The target is the S4 RNA-binding domain of tyrosine–tRNA ligase from Mesomycoplasma hyopneumoniae.

Target sequence: FNANQIIDLGIFKSKRELNEFISHKALEINGSKISNIGDITEELKDKSNLFLLRKGKKYFFIIELI

Starting nanobody, numbered sequentially along the chain: EVQLLESGGGLVQAGDSLRLSCAASGRTSSIYAMGWFRQAPGKEREFVAAISWSYGSTYYADSVKGRFTISRDNAKNTVYLQMNSLKPEDTAIYYCAAADLKGRLSIARVYPFPYWGQGTQVTVSS

Predicted structure:
Amino acid sequence: FNANQIIDLGIFKSKRELNEFISHKALEINGSKISNIGDITEELKDKSNLFLLRKGKKYFFIIELI
Amino acid sequence: EVQLLESGGGLVQAGDSLRLSCAASGRTSSIYAMGWFRQAPGKEREFVAAISWSYGSTYYADSVKGRFTISRDNAKNTVYLQMNSLKPEDTAIYYCAAADLKGRLSIARVYPFPYWGQGTQVTVSS
């Protein structure tokens, strides 16, 4: 799983929307705010196949990688 | 529809323990996971802990690791949050939440949290 596959999860409508959330620090992975798409790879490299994603203020998701 | 009812909040002193409960009712067969979130005045809601329904895998925010324990009773559709060594910064409204399965994709399963309780206040005085 790589950071560019975030779009394939169907949580964001487009790469533009994803980049907008990142630029406003409105995307969190396991409680850490994401400042650029490369941060997603670093946050996940030592983790299990499960992580928590926060989109904006109120939308939380558990993601289970296959 | 899933309904979630929190209980167990209160006012305690720093260093004390408190146990929160959350009972799920309604269409609970679709629940993948349950968890706890919290929101302090003037802050955004943040993740605290979650437990998967099938495997019992647990997840904790770094700020609560080693102090908080999430557990479940599947027969009662209930999760518990044991909060030990409480600090004033743990003061918040604690929300129970439940995740269901949005869809299975080739790369992942995606589980949103669409169900939320009304919250229970936890206040930790110094």

All structures and binding outcomes here are computed predictions, untested by experiment.

What does I107R/Y111F/F113V, all in CDR3, mean for binding?

Result: Greatly reduced predicted binding. Binder Ile107 rests against the target's Phe1, Gln5, Asp8 and Leu9; arginine abandons them, probably suiting this largely oily patch poorly. Phe111 loses the tyrosine's hydrogen bond to target Glu64, while Val113 keeps the old contacts. The starting design remains the template.

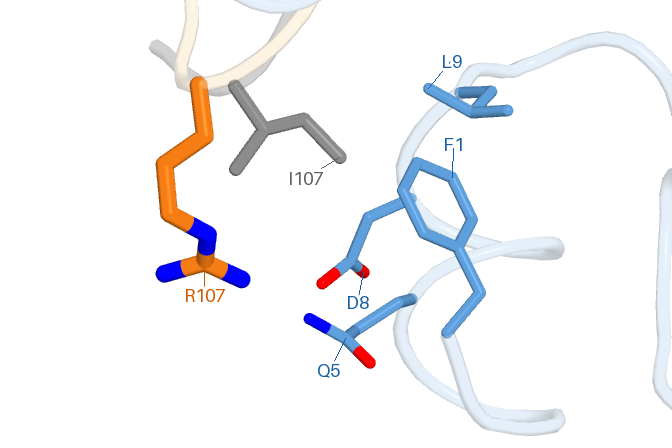
I107R beside target Phe1, Gln5, Asp8 and Leu9, with the old side chain gray, the new one orange and target residues blue. Each close-up shows one of several predicted models, with close polar atoms joined by dashes; the text goes by what most predictions agree on, which may be fewer bonds.

How is binding affected by K102L/L105T/P112Q, also in CDR3?

Result: Hardly at all, by prediction. Leu102 finds target Ile11 and Phe61, Thr105 adds target Asp8 to its Leu9 contact, and Gln112 stays against Phe61. Neighbouring binder residues lose some packing, perhaps cancelling the gains. The template stands.

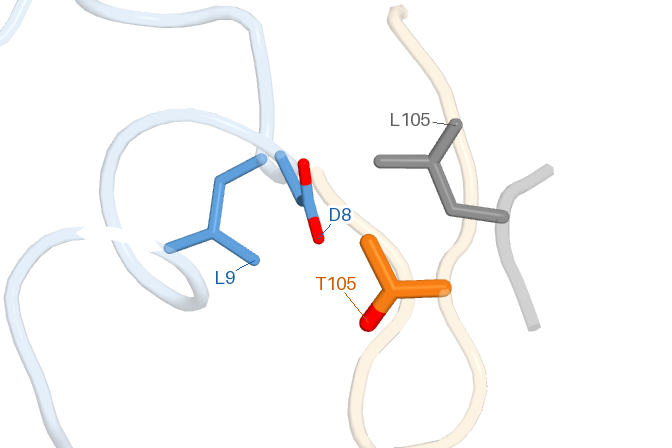
L105T beside target Asp8 and Leu9.

Which word describes the effect of Y59K/S106G/Y111L?

Result: Improvement, as modelled. In CDR2, Lys59 keeps the tyrosine's contact with target Leu50, reaches Asn30 and forms a salt bridge with Asp46. Binder Ser52 and Ser57 gain hydrogen bonds to target Glu64 and Asn49. Leu111 lies against target Ile62 and Glu64, and Gly106 makes no lasting contact. The charge pairing plausibly helps, though no mutation is isolated. All three enter the template.

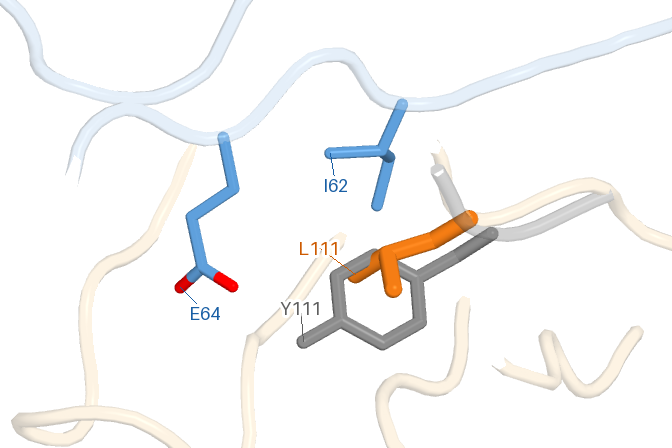
Y111L beside target Ile62 and Glu64.

Is binding preserved, improved or reduced following K102F/I107W?

Result: Improved, in the prediction. The template's Ile107 now holds only a backbone hydrogen bond to target Ile66. Tryptophan keeps it and spreads over target Phe1, Gln5, Leu9 and Leu65. Phe102 meets target Gly10, where lysine had no stable partner. Both rings probably bury more surface, and both join the template.

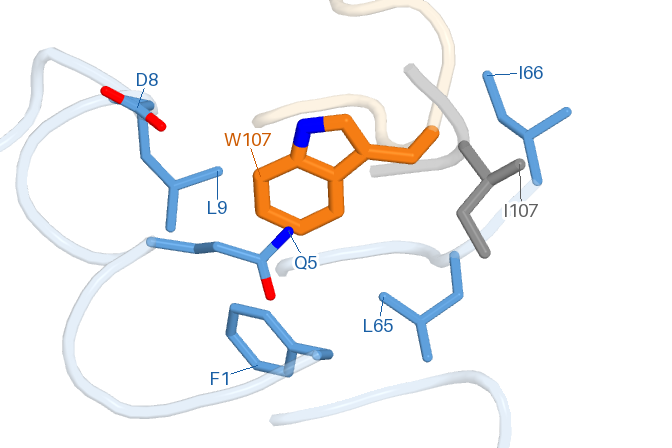
I107W among target Phe1, Gln5, Leu9 and Leu65.

How does A33M/S57H/K59Y change affinity?

Result: It is expected to lower it sharply. Met33 in CDR1 gains target Ile62, but His57 and Tyr59 both disengage. The hydrogen bond to target Asn49, the salt bridge to Asp46 and packing on Leu50 disappear, suggesting that CDR2's grip matters. The template is unchanged.

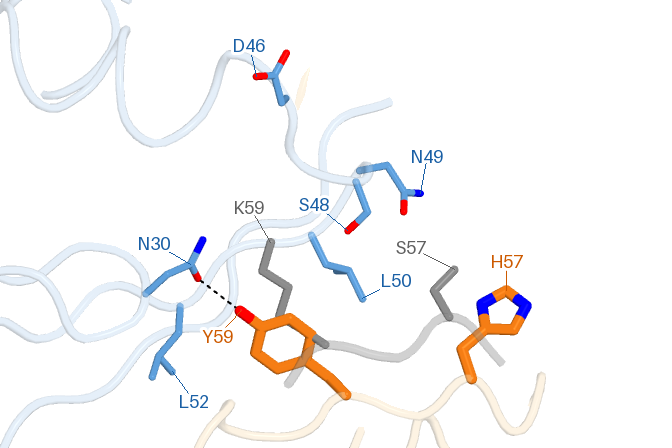
K59Y and S57H near target Asn30, Asp46, Asn49 and Leu50.

What does S57A/V110Y mean for binding?

Result: Much weaker predicted binding. Ala57 lacks the hydroxyl that bonded to target Asn49. Binder Val110 sits against target Leu9 and Ile11; tyrosine leaves Leu9 for Phe61 and a hydrogen bond to the target's Tyr59. Its ring may be too bulky here. Neither mutation is kept.

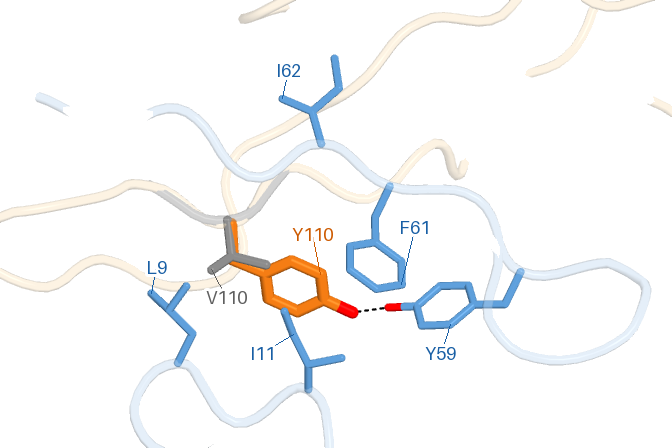
V110Y among target Leu9, Ile11, Tyr59 and Phe61.

How is binding affected by S57L/R109I/F113K?

Result: Very negatively, by prediction. No reliable binding arrangement emerges, so the new contacts are unknown. The mutations remove binder Ser57's hydroxyl, Arg109's charge opposite target Glu64, and Phe113's ring against target Phe60, Phe61 and Ile62. Any of these losses could matter. The template stays.

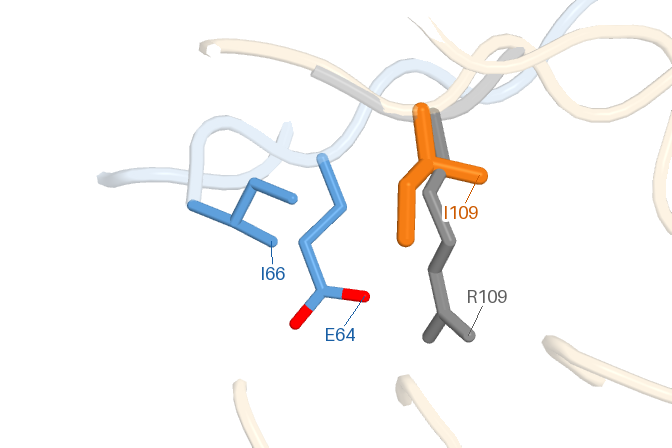
R109I near target Glu64 and Ile66.

Which word describes the effect of Y55R/W107Y?

Result: Negligible, as modelled. Arg55 in CDR2 only grazes the target. Tyr107 gives up target Leu65 but retains Phe1, Gln5 and Leu9, adding a hydrogen bond to the Gln5 backbone. Either aromatic side chain seems to serve, and the template keeps tryptophan.

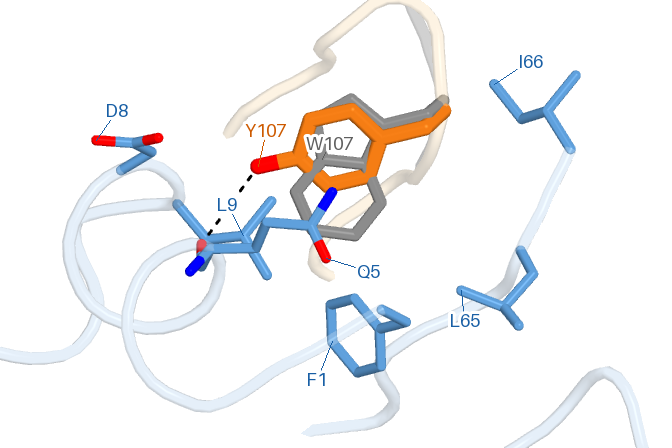
W107Y beside target Phe1, Gln5, Leu9 and Leu65.

Is binding preserved, improved or reduced following R109I/F113M?

Result: Reduced, in the prediction. Both binder positions keep their backbone hydrogen bonds, but Ile109 cannot form the salt bridge to target Glu64, and Met113 loses target Phe61 while holding Phe60 and Ile62. Backbone pairing alone seems insufficient. The template stands.

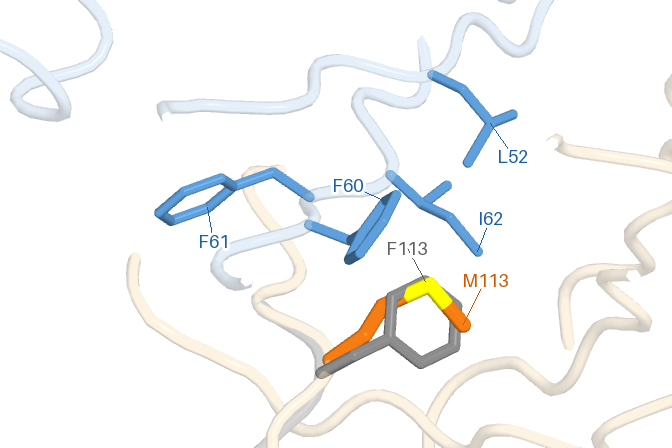
F113M beside target Phe60, Phe61 and Ile62.

How does S52G/A108L/R109A change affinity?

Result: It is expected to lower it greatly. Target Glu64 loses both binder Ser52's hydrogen bond and Arg109's salt bridge. Leu108 gains target Phe1, Gln5 and Leu9 among others, but binder Trp107 loses those same three, so the leucine apparently just displaces its neighbour. None is carried forward.

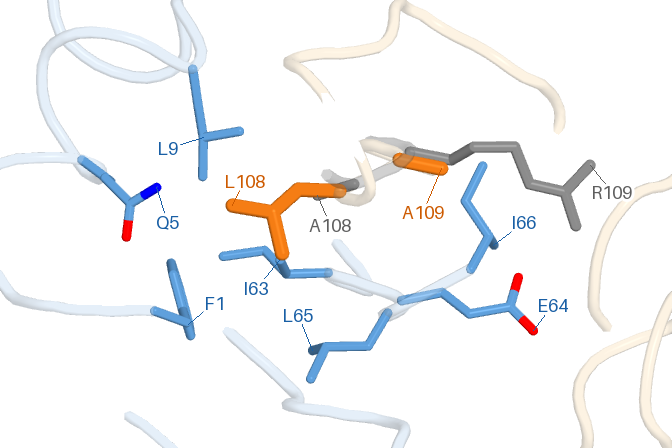
A108L and R109A near target Phe1, Gln5, Leu9 and Glu64.

What does S57Y/P112Q mean for binding?

Result: Enhanced predicted binding. Tyr57 trades serine's hydrogen bond for packing across target Asn49, and keeps Leu50. Gln112 touches target Phe61 as proline did, while binder Phe102 gains Ile11 and Phe61. P112Q appeared earlier in a neutral round, which hints at the tyrosine without proving it responsible. Both enter the template.

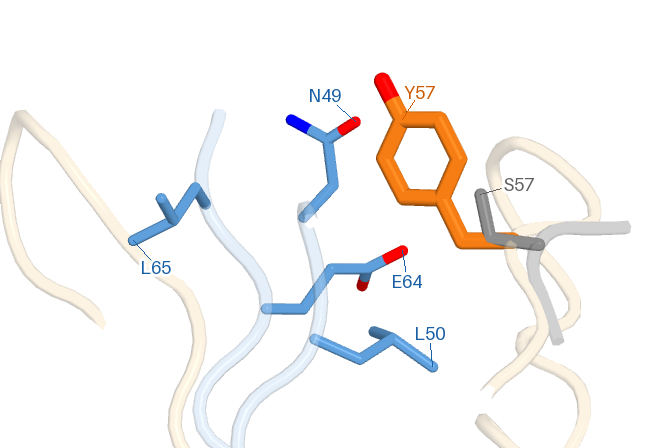
S57Y beside target Asn49 and Leu50.

How is binding affected by S54I/Y57S/W107R?

Result: Negatively, by prediction. Ile54 loses serine's hydrogen bond to target Glu64, and Ser57 returns to hydrogen bonding with Asn49. Arg107 sheds all the tryptophan's packing, echoing the first round and again suggesting that this patch prefers a hydrophobic partner. The template is unchanged.

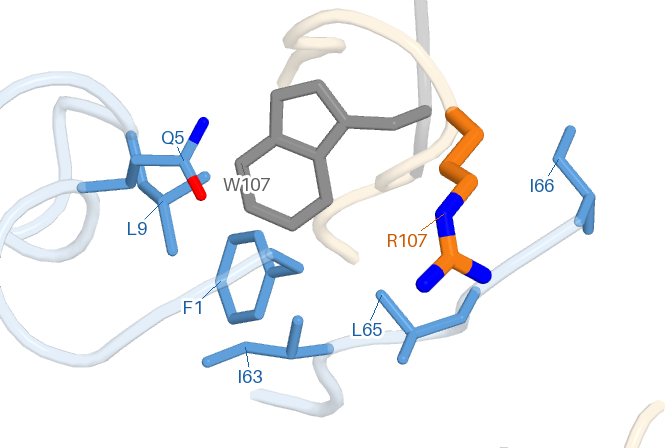
W107R near target Phe1, Gln5, Leu9 and Leu65.

Which word describes the effect of K59T/V110M?

Result: Decline, and a steep one as modelled. Thr59 hydrogen bonds to target Asn30 and touches Leu50 and Phe51, but forfeits the Asp46 salt bridge. Met110 exchanges target Ile11 for Ile63. Framework contacts shift too, so the binder may be sitting differently. The template stays.

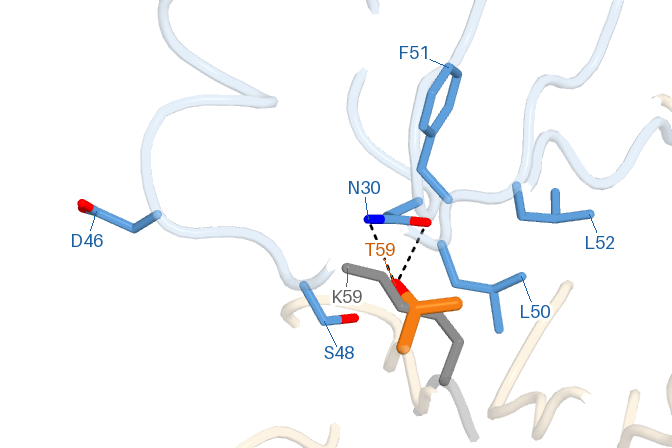
K59T near target Asn30, Asp46, Leu50 and Phe51.

Is binding preserved, improved or reduced following T58L/L111F?

Result: Preserved, in the prediction. Position 58 in CDR2 only skims the target with either residue. Phe111 keeps the backbone bond and packing with target Ile62 and adds Glu64, so this position seems tolerant. Neither mutation is adopted.

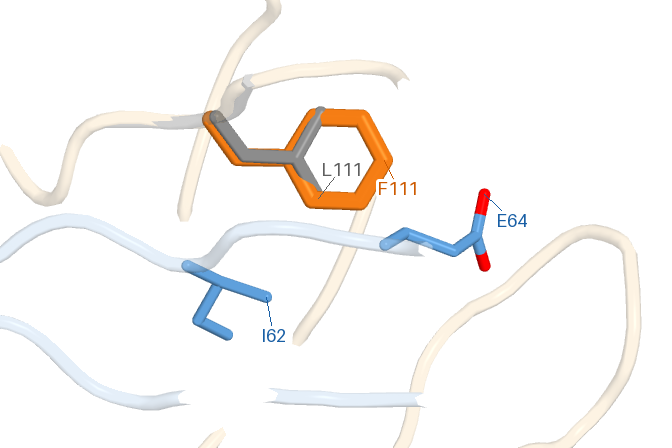
L111F beside target Ile62 and Glu64.

How does S54R/T58K change affinity?

Result: It is expected to leave it about the same. Lys58 remains peripheral. Arg54 gives up the hydrogen bond to target Glu64 at little apparent cost, suggesting that binder Ser54 is dispensable. The template stands.

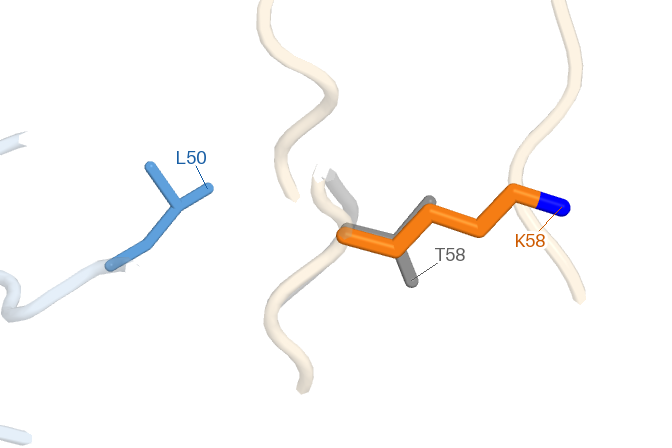
T58K near target Leu50.

What does S54Q/K59V/F102L mean for binding?

Result: Reduced predicted binding. Val59 still touches target Asn30 and Leu50 but cannot pair with Asp46. Leu102 keeps target Phe61 while losing Gly10 and Ile11. Gln54 loses its Glu64 bond, but the previous round tolerated that, making the other two mutations likelier causes. The template is retained.

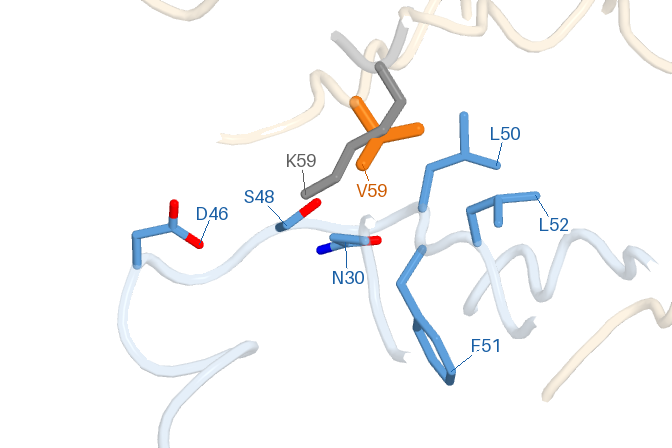
K59V near target Asn30, Asp46 and Leu50.

The best design overall carries S57Y/Y59K/K102F/S106G/I107W/L111 in place of Tyr111/P112Q, and its confidently modelled interface is predicted to be far better than the starting one.

Final sequence: EVQLLESGGGLVQAGDSLRLSCAASGRTSSIYAMGWFRQAPGKEREFVAAISWSYGYTKYADSVKGRFTISRDNAKNTVYLQMNSLKPEDTAIYYCAAADLFGRLGWARVLQFPYWGQGTQVTVSS

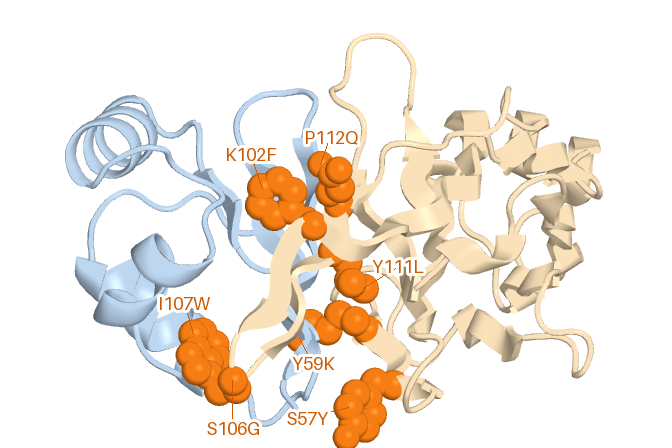
The final complex, with the target pale blue, the binder pale orange and side chains that differ from the start as orange spheres.

What, then, does this target want? The predictions favor a CDR3 whose backbone pairs with target Phe60, Ile62, Glu64 and Ile66 through binder positions 113, 111, 109 and 107. Along it they favor an aromatic at 107 over the target's Phe1 and Leu9, a small residue at 108, compact valine at 110, and phenylalanines at 102 and 113 for the hydrophobic surface around target Ile11, Phe60 and Phe61. Unchanged framework residues Phe37, Phe47 and Trp116 cover target Phe60 and Leu52.

They also favor charge partners, binder Lys59 for target Asp46 and binder Arg109 for target Glu64, with Ser52 supporting the latter and Tyr57 covering target Asn49 and Leu50. Binder positions 54, 55, 58, 111 and 112 appear more forgiving. Although mutations were always tried in combination, the predictions argue against arginine at 107, larger side chains at 108 or 110, replacing Phe113, and giving up either of those salt bridges.